# Shaping a minibinder for a DUF2007 domain

The surface we are covering runs from the end of a helix, through a short loop of glycine and hydrophobic residues, onto strands bearing tryptophan and arginine. Beside it lies a cluster of glutamates. It belongs to our target, a DUF2007 domain-containing protein from Bacillota.

Here is the target: MEAFPVWTVVYITPNVTEAETIRDHLSREGVLVRLRKIGPEDGDGQSLEILVPEAEVGEALEVLNTL

And here is the starting minibinder, 94 residues long: MSLEELRRAFEELAELFRRAGPRAFRIFENIRRTMMEPLETFGEFEFLGRTITEEEFIDEMYEVMLNRLAREAARAGLEELAEEIRRRRRRRRQ

In silico complex, binder last:
């Protein structure tokens, strides 16, 4: 049986700098992380979702709590 | 890095952790499983409007794995092992 790993959103922000800072921190702590843009293409109302593998959600939330 | 390079790197890390004892090896195996699952099922995947290459994903995954191995080794009191992993991470980035 083939399946993609389930990626789970742990944080959402409209601020690119904040999203990149959080991604870098998660990576430094050993949590695999991806950013995904959501919202209209014309740039109004767009946000960034921070996603981690489902198995890593607990660790990711612990890391986020220490920010 | 390529998949073949990754496999060889994993084998070297496995031996390093195995030499440090069964507790260390369990740490390695748990983390390896976590990192390999995304790789084994990697498909077309687009984040931030860009498709990443397999080599880019593997590079990132390996760096994240080294960070996690160092952290978990340190948490377990295996400080010499943690330092060896940090040293390998530094060499890789040169």
């Amino acid at each position: 049986m083939e399946a993609f790993p389930v990626w789970t959103v742990v944080y959402i922000t409209p601020n690119v700098t904040e999203a990149e800072t959080i991604r870098d921190h998660l990576s430094r702590e050993g949590v695999l992380v991806r950013l995904r843009k959501i919202g209209p293409e014309d740039g109004d109302g767009q946000s960034l979702e921070i996603l981690v593998p489902e198995a890593e959600v607990g660790e990711a939330l612990e890391v986020l709590n220490t920010l | 890095m390529s998949l073949e390079e990754l496999r060889r790197a994993f084998e070297e890390l496995a031996e390093l952790f195995r030499r440090a004892g069964p507790r260390a090896f369990r740490i390695f195996e748990n983390i390896r499983r976590t990192m390999m699952e995304p790789l084994e099922t990697f498909g077309e995947f687009e984040f931030l409007g860009r498709t990443i290459t397999e080599e880019e994903f593997i590079d990132e995954m390996y760096e994240v794995m080294l960070n996690r191995l160092a952290r978990e080794a340190a948490r377990a009191g295996l400080e010499e092992l943690a330092e060896e992993i940090r040293r390998r991470r530094r060499r890789r980035r040169q």

Every structure and change in binding here is a computational prediction, and none is an experimental observation. Each round makes substitutions in the best binder so far, the current lead, and only an improvement is carried forward.

## Helices 2 and 3 and the loop between them

We begin with tryptophan in place of Phe47 and methionine in place of Phe57. Put simply, the binder is predicted to stick less tightly. In the loop, Phe47 only grazes target Arg36, whereas tryptophan rests against target Glu20 and Leu35. On helix 3, methionine gives up Phe57's packing with target Leu32 and Arg34. Helix 2 gains contacts, apparently without compensating, and we cannot blame either substitution alone.

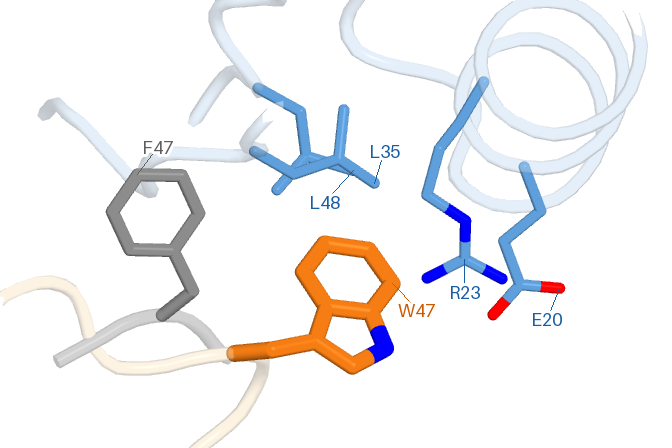
Tryptophan (orange) in place of Phe47 (gray), with target Glu20, Arg23 and Leu35 (blue). Throughout, dashed lines are the polar contacts of just the one model drawn; some don't hold up in repeat predictions, and the text doesn't count them.

Next comes valine in place of Phe42. Computationally, this binder compares unfavorably with the current lead. Neither side chain on helix 2 keeps in steady touch with the target, so the contacts leave this unexplained.

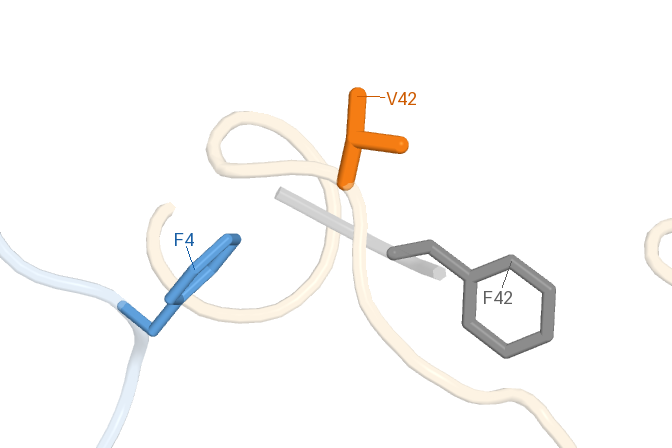
Valine in place of Phe42, with target Phe4.

With alanine in place of Val64, the prediction is much worse binding. From helix 3, valine nestles against target Ser27, Gly30, Val31 and Leu32. With alanine, the binder cannot be reliably placed. Valine's branched side chain probably fills space that a methyl group leaves empty.

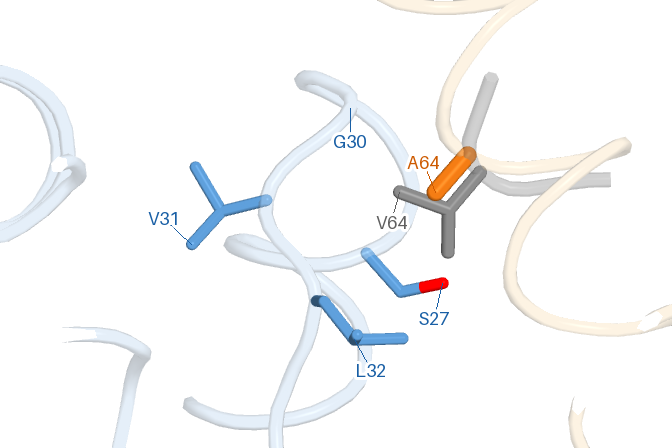
Alanine in place of Val64, with target Ser27, Gly30, Val31 and Leu32.

Alanine in place of Pro38, together with tyrosine in place of Glu60, is likely beneficial for binding, the modelling says. On helix 2, position 38 shifts from target Leu32 to Trp7. On helix 3, Glu60's salt bridge to target Arg34 gives way to a tyrosine that lies against target Ser27 and Leu32 and hydrogen-bonds to Ser27 and the Val33 backbone. Binder Met35 picks up target Leu32, while binder Phe57 releases target Leu32 and Arg34.

A ring tipped with a hydroxyl plausibly suits this partly greasy, partly polar patch, though this round cannot separate the substitutions. Both enter the current lead.

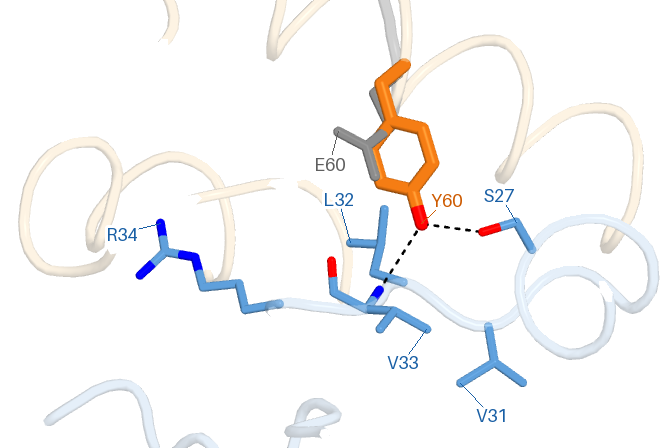
Tyrosine in place of Glu60, with target Ser27, Leu32, Val33 and Arg34.

## Around the target's Gly30 and Trp7

With glutamate in place of Asn67, predicted affinity falls sharply. This helix 3 asparagine hydrogen-bonds to the backbone of target Ser27 and leans on target Arg28. Glutamate just touches target Gly30, whose backbone bond to binder Arg68 disappears. A carboxylate cannot donate a hydrogen bond, and its charge may be unwelcome near target Glu29.

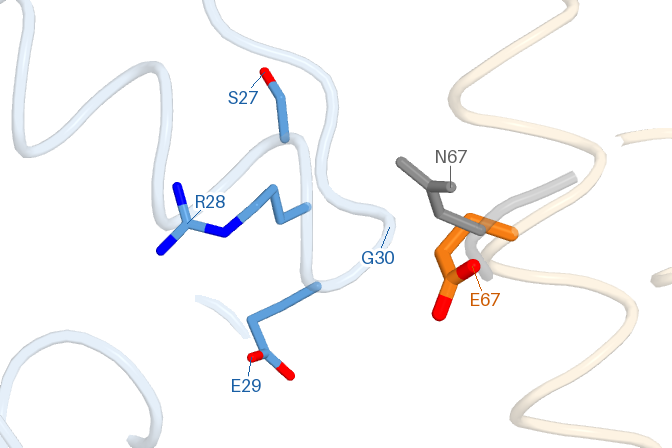
Glutamate in place of Asn67, with target Ser27, Arg28, Glu29 and Gly30.

Glutamine in place of Ala38 is predicted to loosen the binder's grip. Alanine touches target Trp7. Glutamine hydrogen-bonds to that tryptophan and also reaches target Pro5, Leu32 and Pro53, while binder Thr41 loses its own bond to it. So extra contacts need not help: perhaps a long polar side chain is costly to bury here.

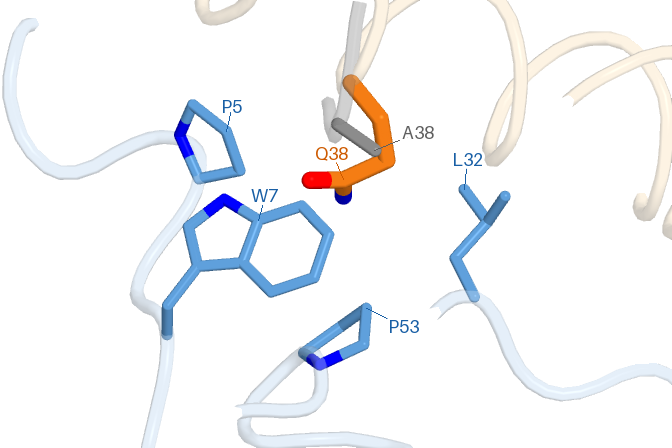
Glutamine in place of Ala38, with target Pro5, Trp7, Leu32 and Pro53.

The binder carrying lysine in place of Arg68 is computed to bind comparably to the current lead. Arginine, on helix 3, hydrogen-bonds to the backbone of target Gly30, lies against target Gly30 and Glu59, and forms a salt bridge with target Glu56. Lysine lacks the hydrogen bond but pairs with both glutamates, suggesting that a long, positive side chain suffices. Arginine stays.

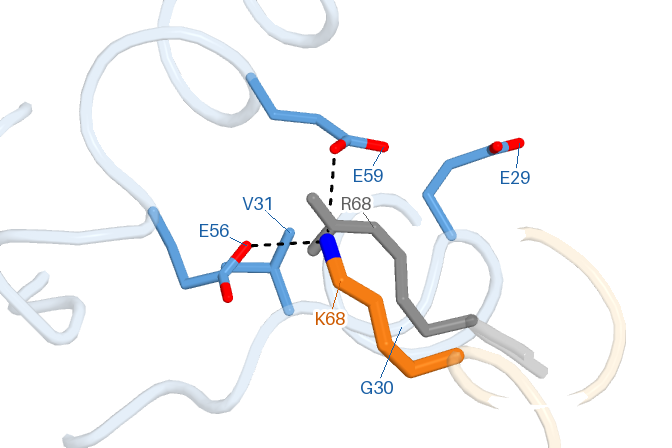
Lysine in place of Arg68, with target Gly30, Glu56 and Glu59.

For glycine in place of Arg68, the forecast is far poorer binding. No dependable bound arrangement emerges. Glycine has nothing to offer target Glu56, and it may also loosen the helix.

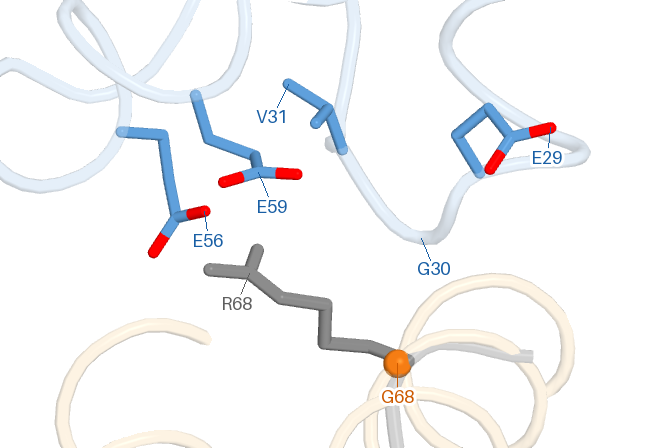
Glycine in place of Arg68, overlaid on the earlier complex, with target Gly30, Glu56 and Glu59.

Glutamine in place of Arg68 is expected to be highly detrimental to binding. Again the binder's placement is uncertain. Glutamine is fairly long and comfortable in helices, which points to arginine's charge as the missing ingredient.

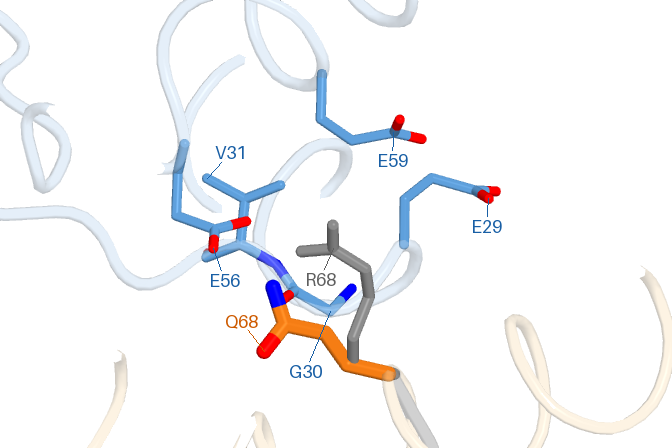
Glutamine in place of Arg68, overlaid on the earlier complex, with target Gly30, Glu56 and Glu59.

With isoleucine in place of Glu46 and histidine in place of Arg68, modelled affinity drops steeply. The loop's Glu46 only skims target Arg34, Leu35 and Lys37, and the variant gives no trustworthy complex. Short, mostly neutral histidine is the natural suspect, but isoleucine may contribute.

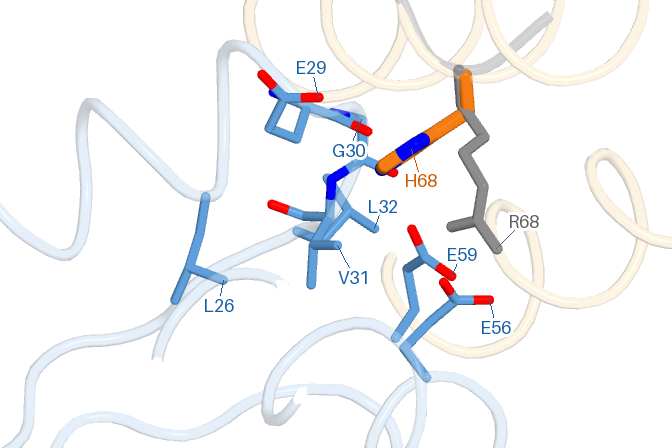
Histidine in place of Arg68, overlaid on the earlier complex, with target Gly30, Glu56 and Glu59.

Tyrosine in place of Asn67 makes the binder hold less tightly in the prediction. The ring keeps contact with target Arg28 but loses the bond to the target's Ser27 backbone. Glutamate loses that bond too, so asparagine's short amide seems well placed.

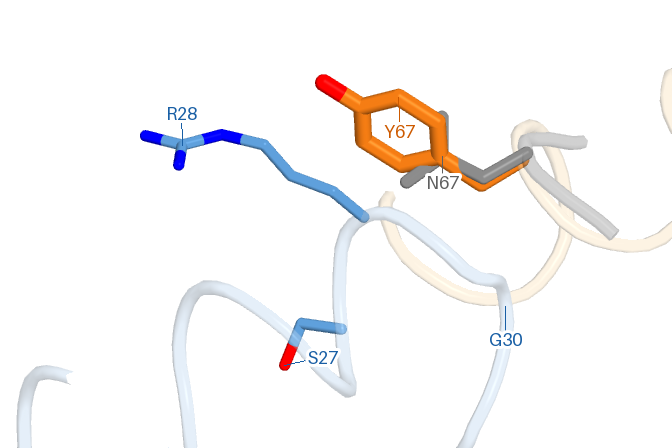
Tyrosine in place of Asn67, with target Ser27, Arg28 and Gly30.

Now take isoleucine in place of Glu40. Computationally, it binds on a par with the current lead. Neither residue at this helix 2 position makes lasting contact with the target, which fits the indifference.

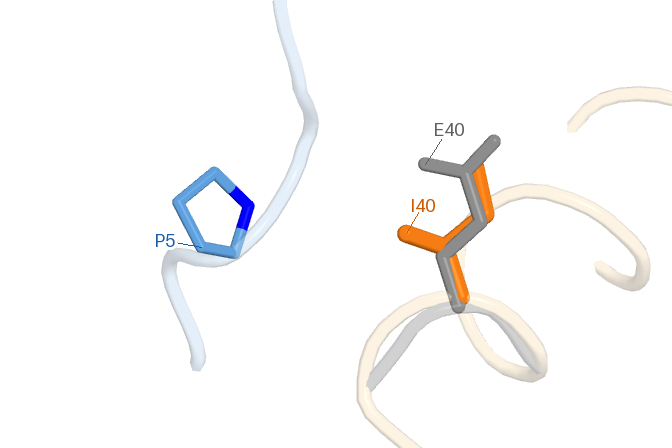
Isoleucine in place of Glu40, with target Pro5.

Asparagine in place of Arg68 gives much worse predicted binding. No convincing docked structure appears. Asparagine presumably lacks both the reach and the charge to pair with target Glu56.

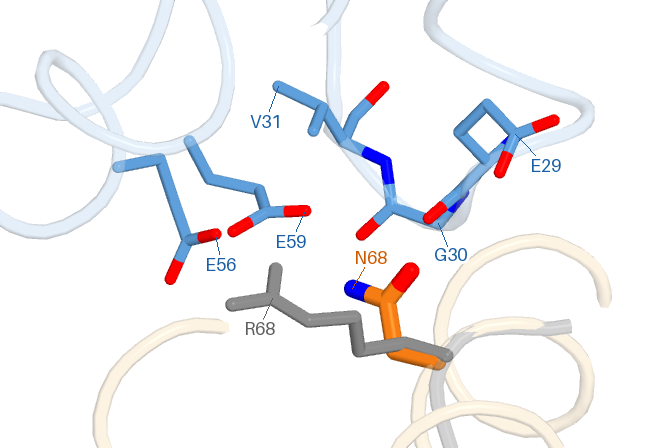
Asparagine in place of Arg68, overlaid on the earlier complex, with target Gly30, Glu56 and Glu59.

Proline in place of Ala38 is expected to be neutral for binding. Proline keeps the contact with target Trp7 and adds target Leu32, while binder Thr41 loses its hydrogen bond to the tryptophan. Notice that this restores the starting residue, so Tyr60 probably accounts for the earlier gain. Alanine remains in the current lead.

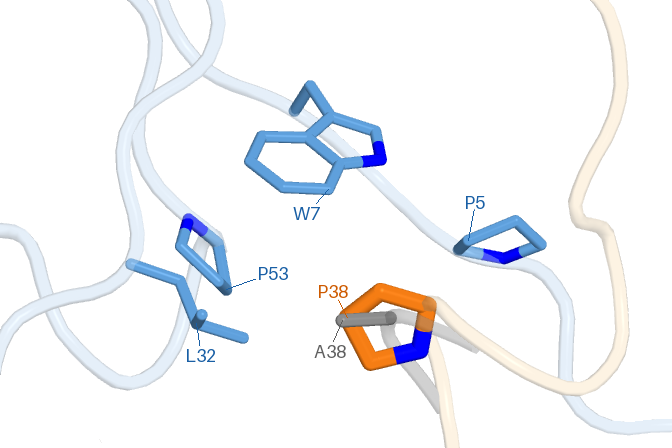
Proline in place of Ala38, with target Pro5, Trp7, Leu32 and Pro53.

With proline in place of Phe45 and glutamine in place of Val64, computed affinity plunges. In the current lead, the loop's Phe45 rests on target Arg34 and Val64 sits against the target's Gly30 loop. The variant has no reliable placement. A polar group may fit valine's site badly, or proline may distort the binder's loop, or both.

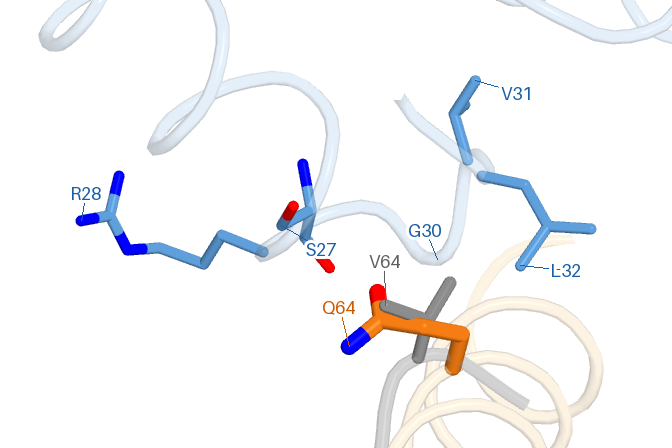
Glutamine in place of Val64, with target Ser27, Gly30, Val31 and Leu32.

Alanine in place of Val64, with aspartate in place of Asn67, is predicted to make the binder stick far less tightly. Both original residues meet target Ser27, and without them the complex is ill defined. Alanine alone already does comparable damage, so we learn little about aspartate.

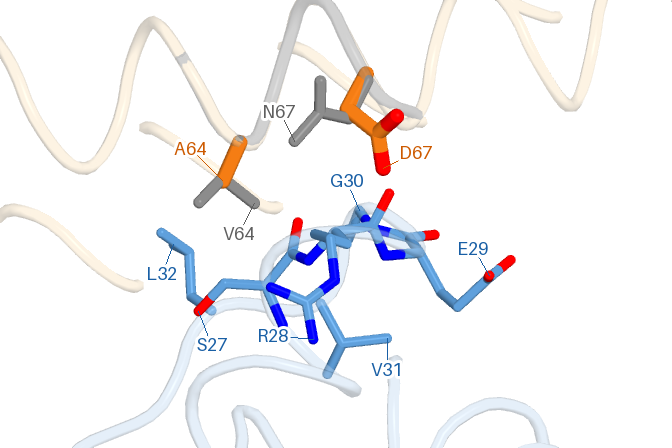
Alanine in place of Val64 and aspartate in place of Asn67, overlaid on the earlier complex, with target Ser27 through Leu32.

The binder carrying serine in place of Thr41 and lysine in place of Arg68 roughly matches the current lead in computed binding. On helix 2, serine keeps threonine's contact with target Pro5 and hydrogen bond to target Trp7, though it no longer presses on that ring. Lysine keeps the salt bridge to target Glu56. Preserving the hydroxyl and the charge appears to be enough.

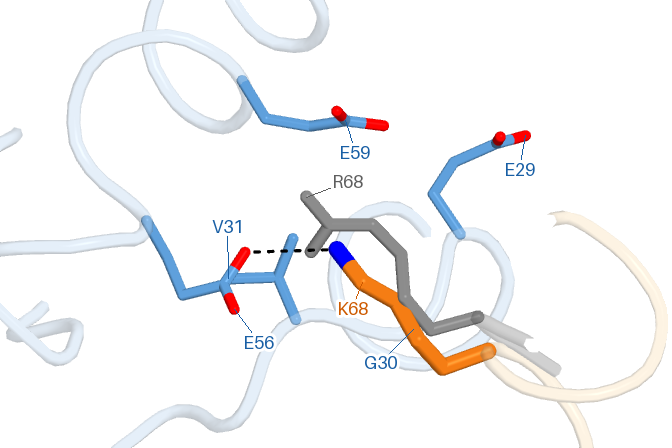
Lysine in place of Arg68, with target Gly30, Glu56 and Glu59.

## The binder's loop and the target's strands

Alanine in place of Leu48 makes no real difference to predicted binding. Leucine lies against target Arg23, whereas alanine merely brushes target Arg23 and Leu35. That side-chain packing seems to contribute little, and leucine stays.

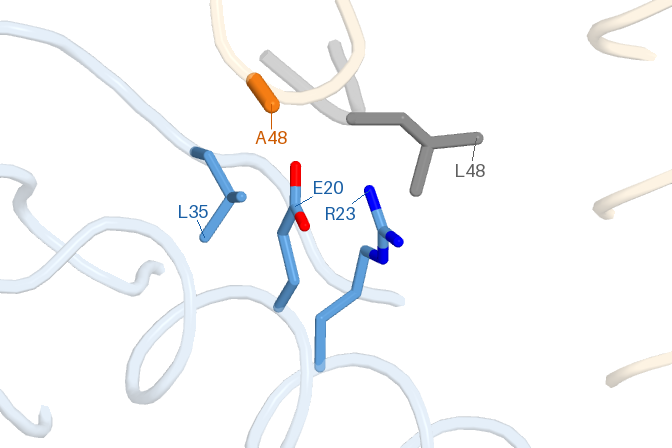
Alanine in place of Leu48, with target Glu20, Arg23 and Leu35.

Glutamate in place of Arg50 is expected to benefit binding. Arginine has no steady partner on the target, but glutamate forms a salt bridge with target Arg34. The loop's other contacts shift too: binder Phe47 settles on target Arg36 and Leu51, binder Leu48 makes a backbone-to-backbone hydrogen bond with target Lys37, and binder Phe45 leaves target Arg34. Reversing the charge plausibly draws the loop toward this basic strand. The substitution joins the current lead.

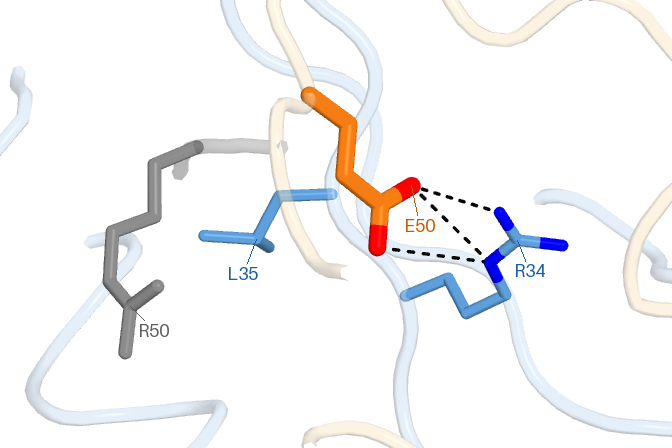
Glutamate in place of Arg50, with target Arg34 and Leu35.

## The whole interface

The best design carries alanine in place of Pro38, tyrosine in place of Glu60 and glutamate in place of Arg50. It is predicted to bind far better than the start, with a confidently modelled interface.

Here is its sequence: MSLEELRRAFEELAELFRRAGPRAFRIFENIRRTMMEALETFGEFEFLGETITEEEFIDYMYEVMLNRLAREAARAGLEELAEEIRRRRRRRRQ

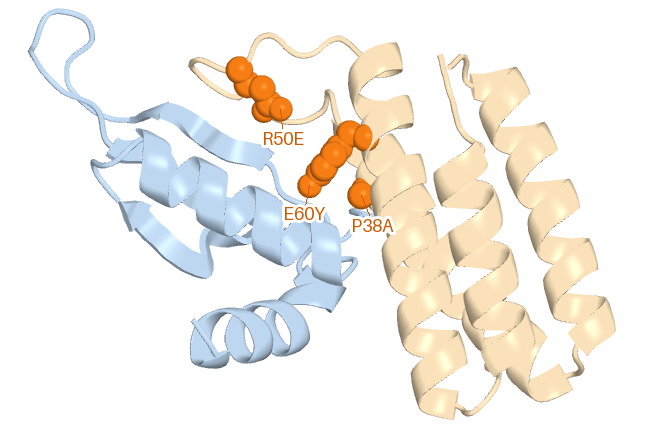
The final complex, with the target pale blue, the binder pale orange and side chains that differ from the start as orange spheres.

So what does this target want? On the binder's helix 3, the predictions favor tyrosine at 60 for packing and hydrogen bonding, compact hydrophobic valine at 64, and asparagine at 67 to bond with the target's backbone. They favor arginine or lysine at 68, facing the acidic patch that binder Arg71 and Arg75 also engage, though those go untested.

On helix 2, they accept alanine or proline at 38 and a small hydroxyl residue at 41, beside target Trp7. In the loop, they favor glutamate at 50, opposite target Arg34. They also support keeping binder Phe42, and Phe47 and Phe57 as a pair, while positions 40 and 48 look more forgiving. They count against glutamine at 38 and tyrosine at 67, and most strongly against shrinking 64, putting glutamate at 67 or removing the positive charge at 68.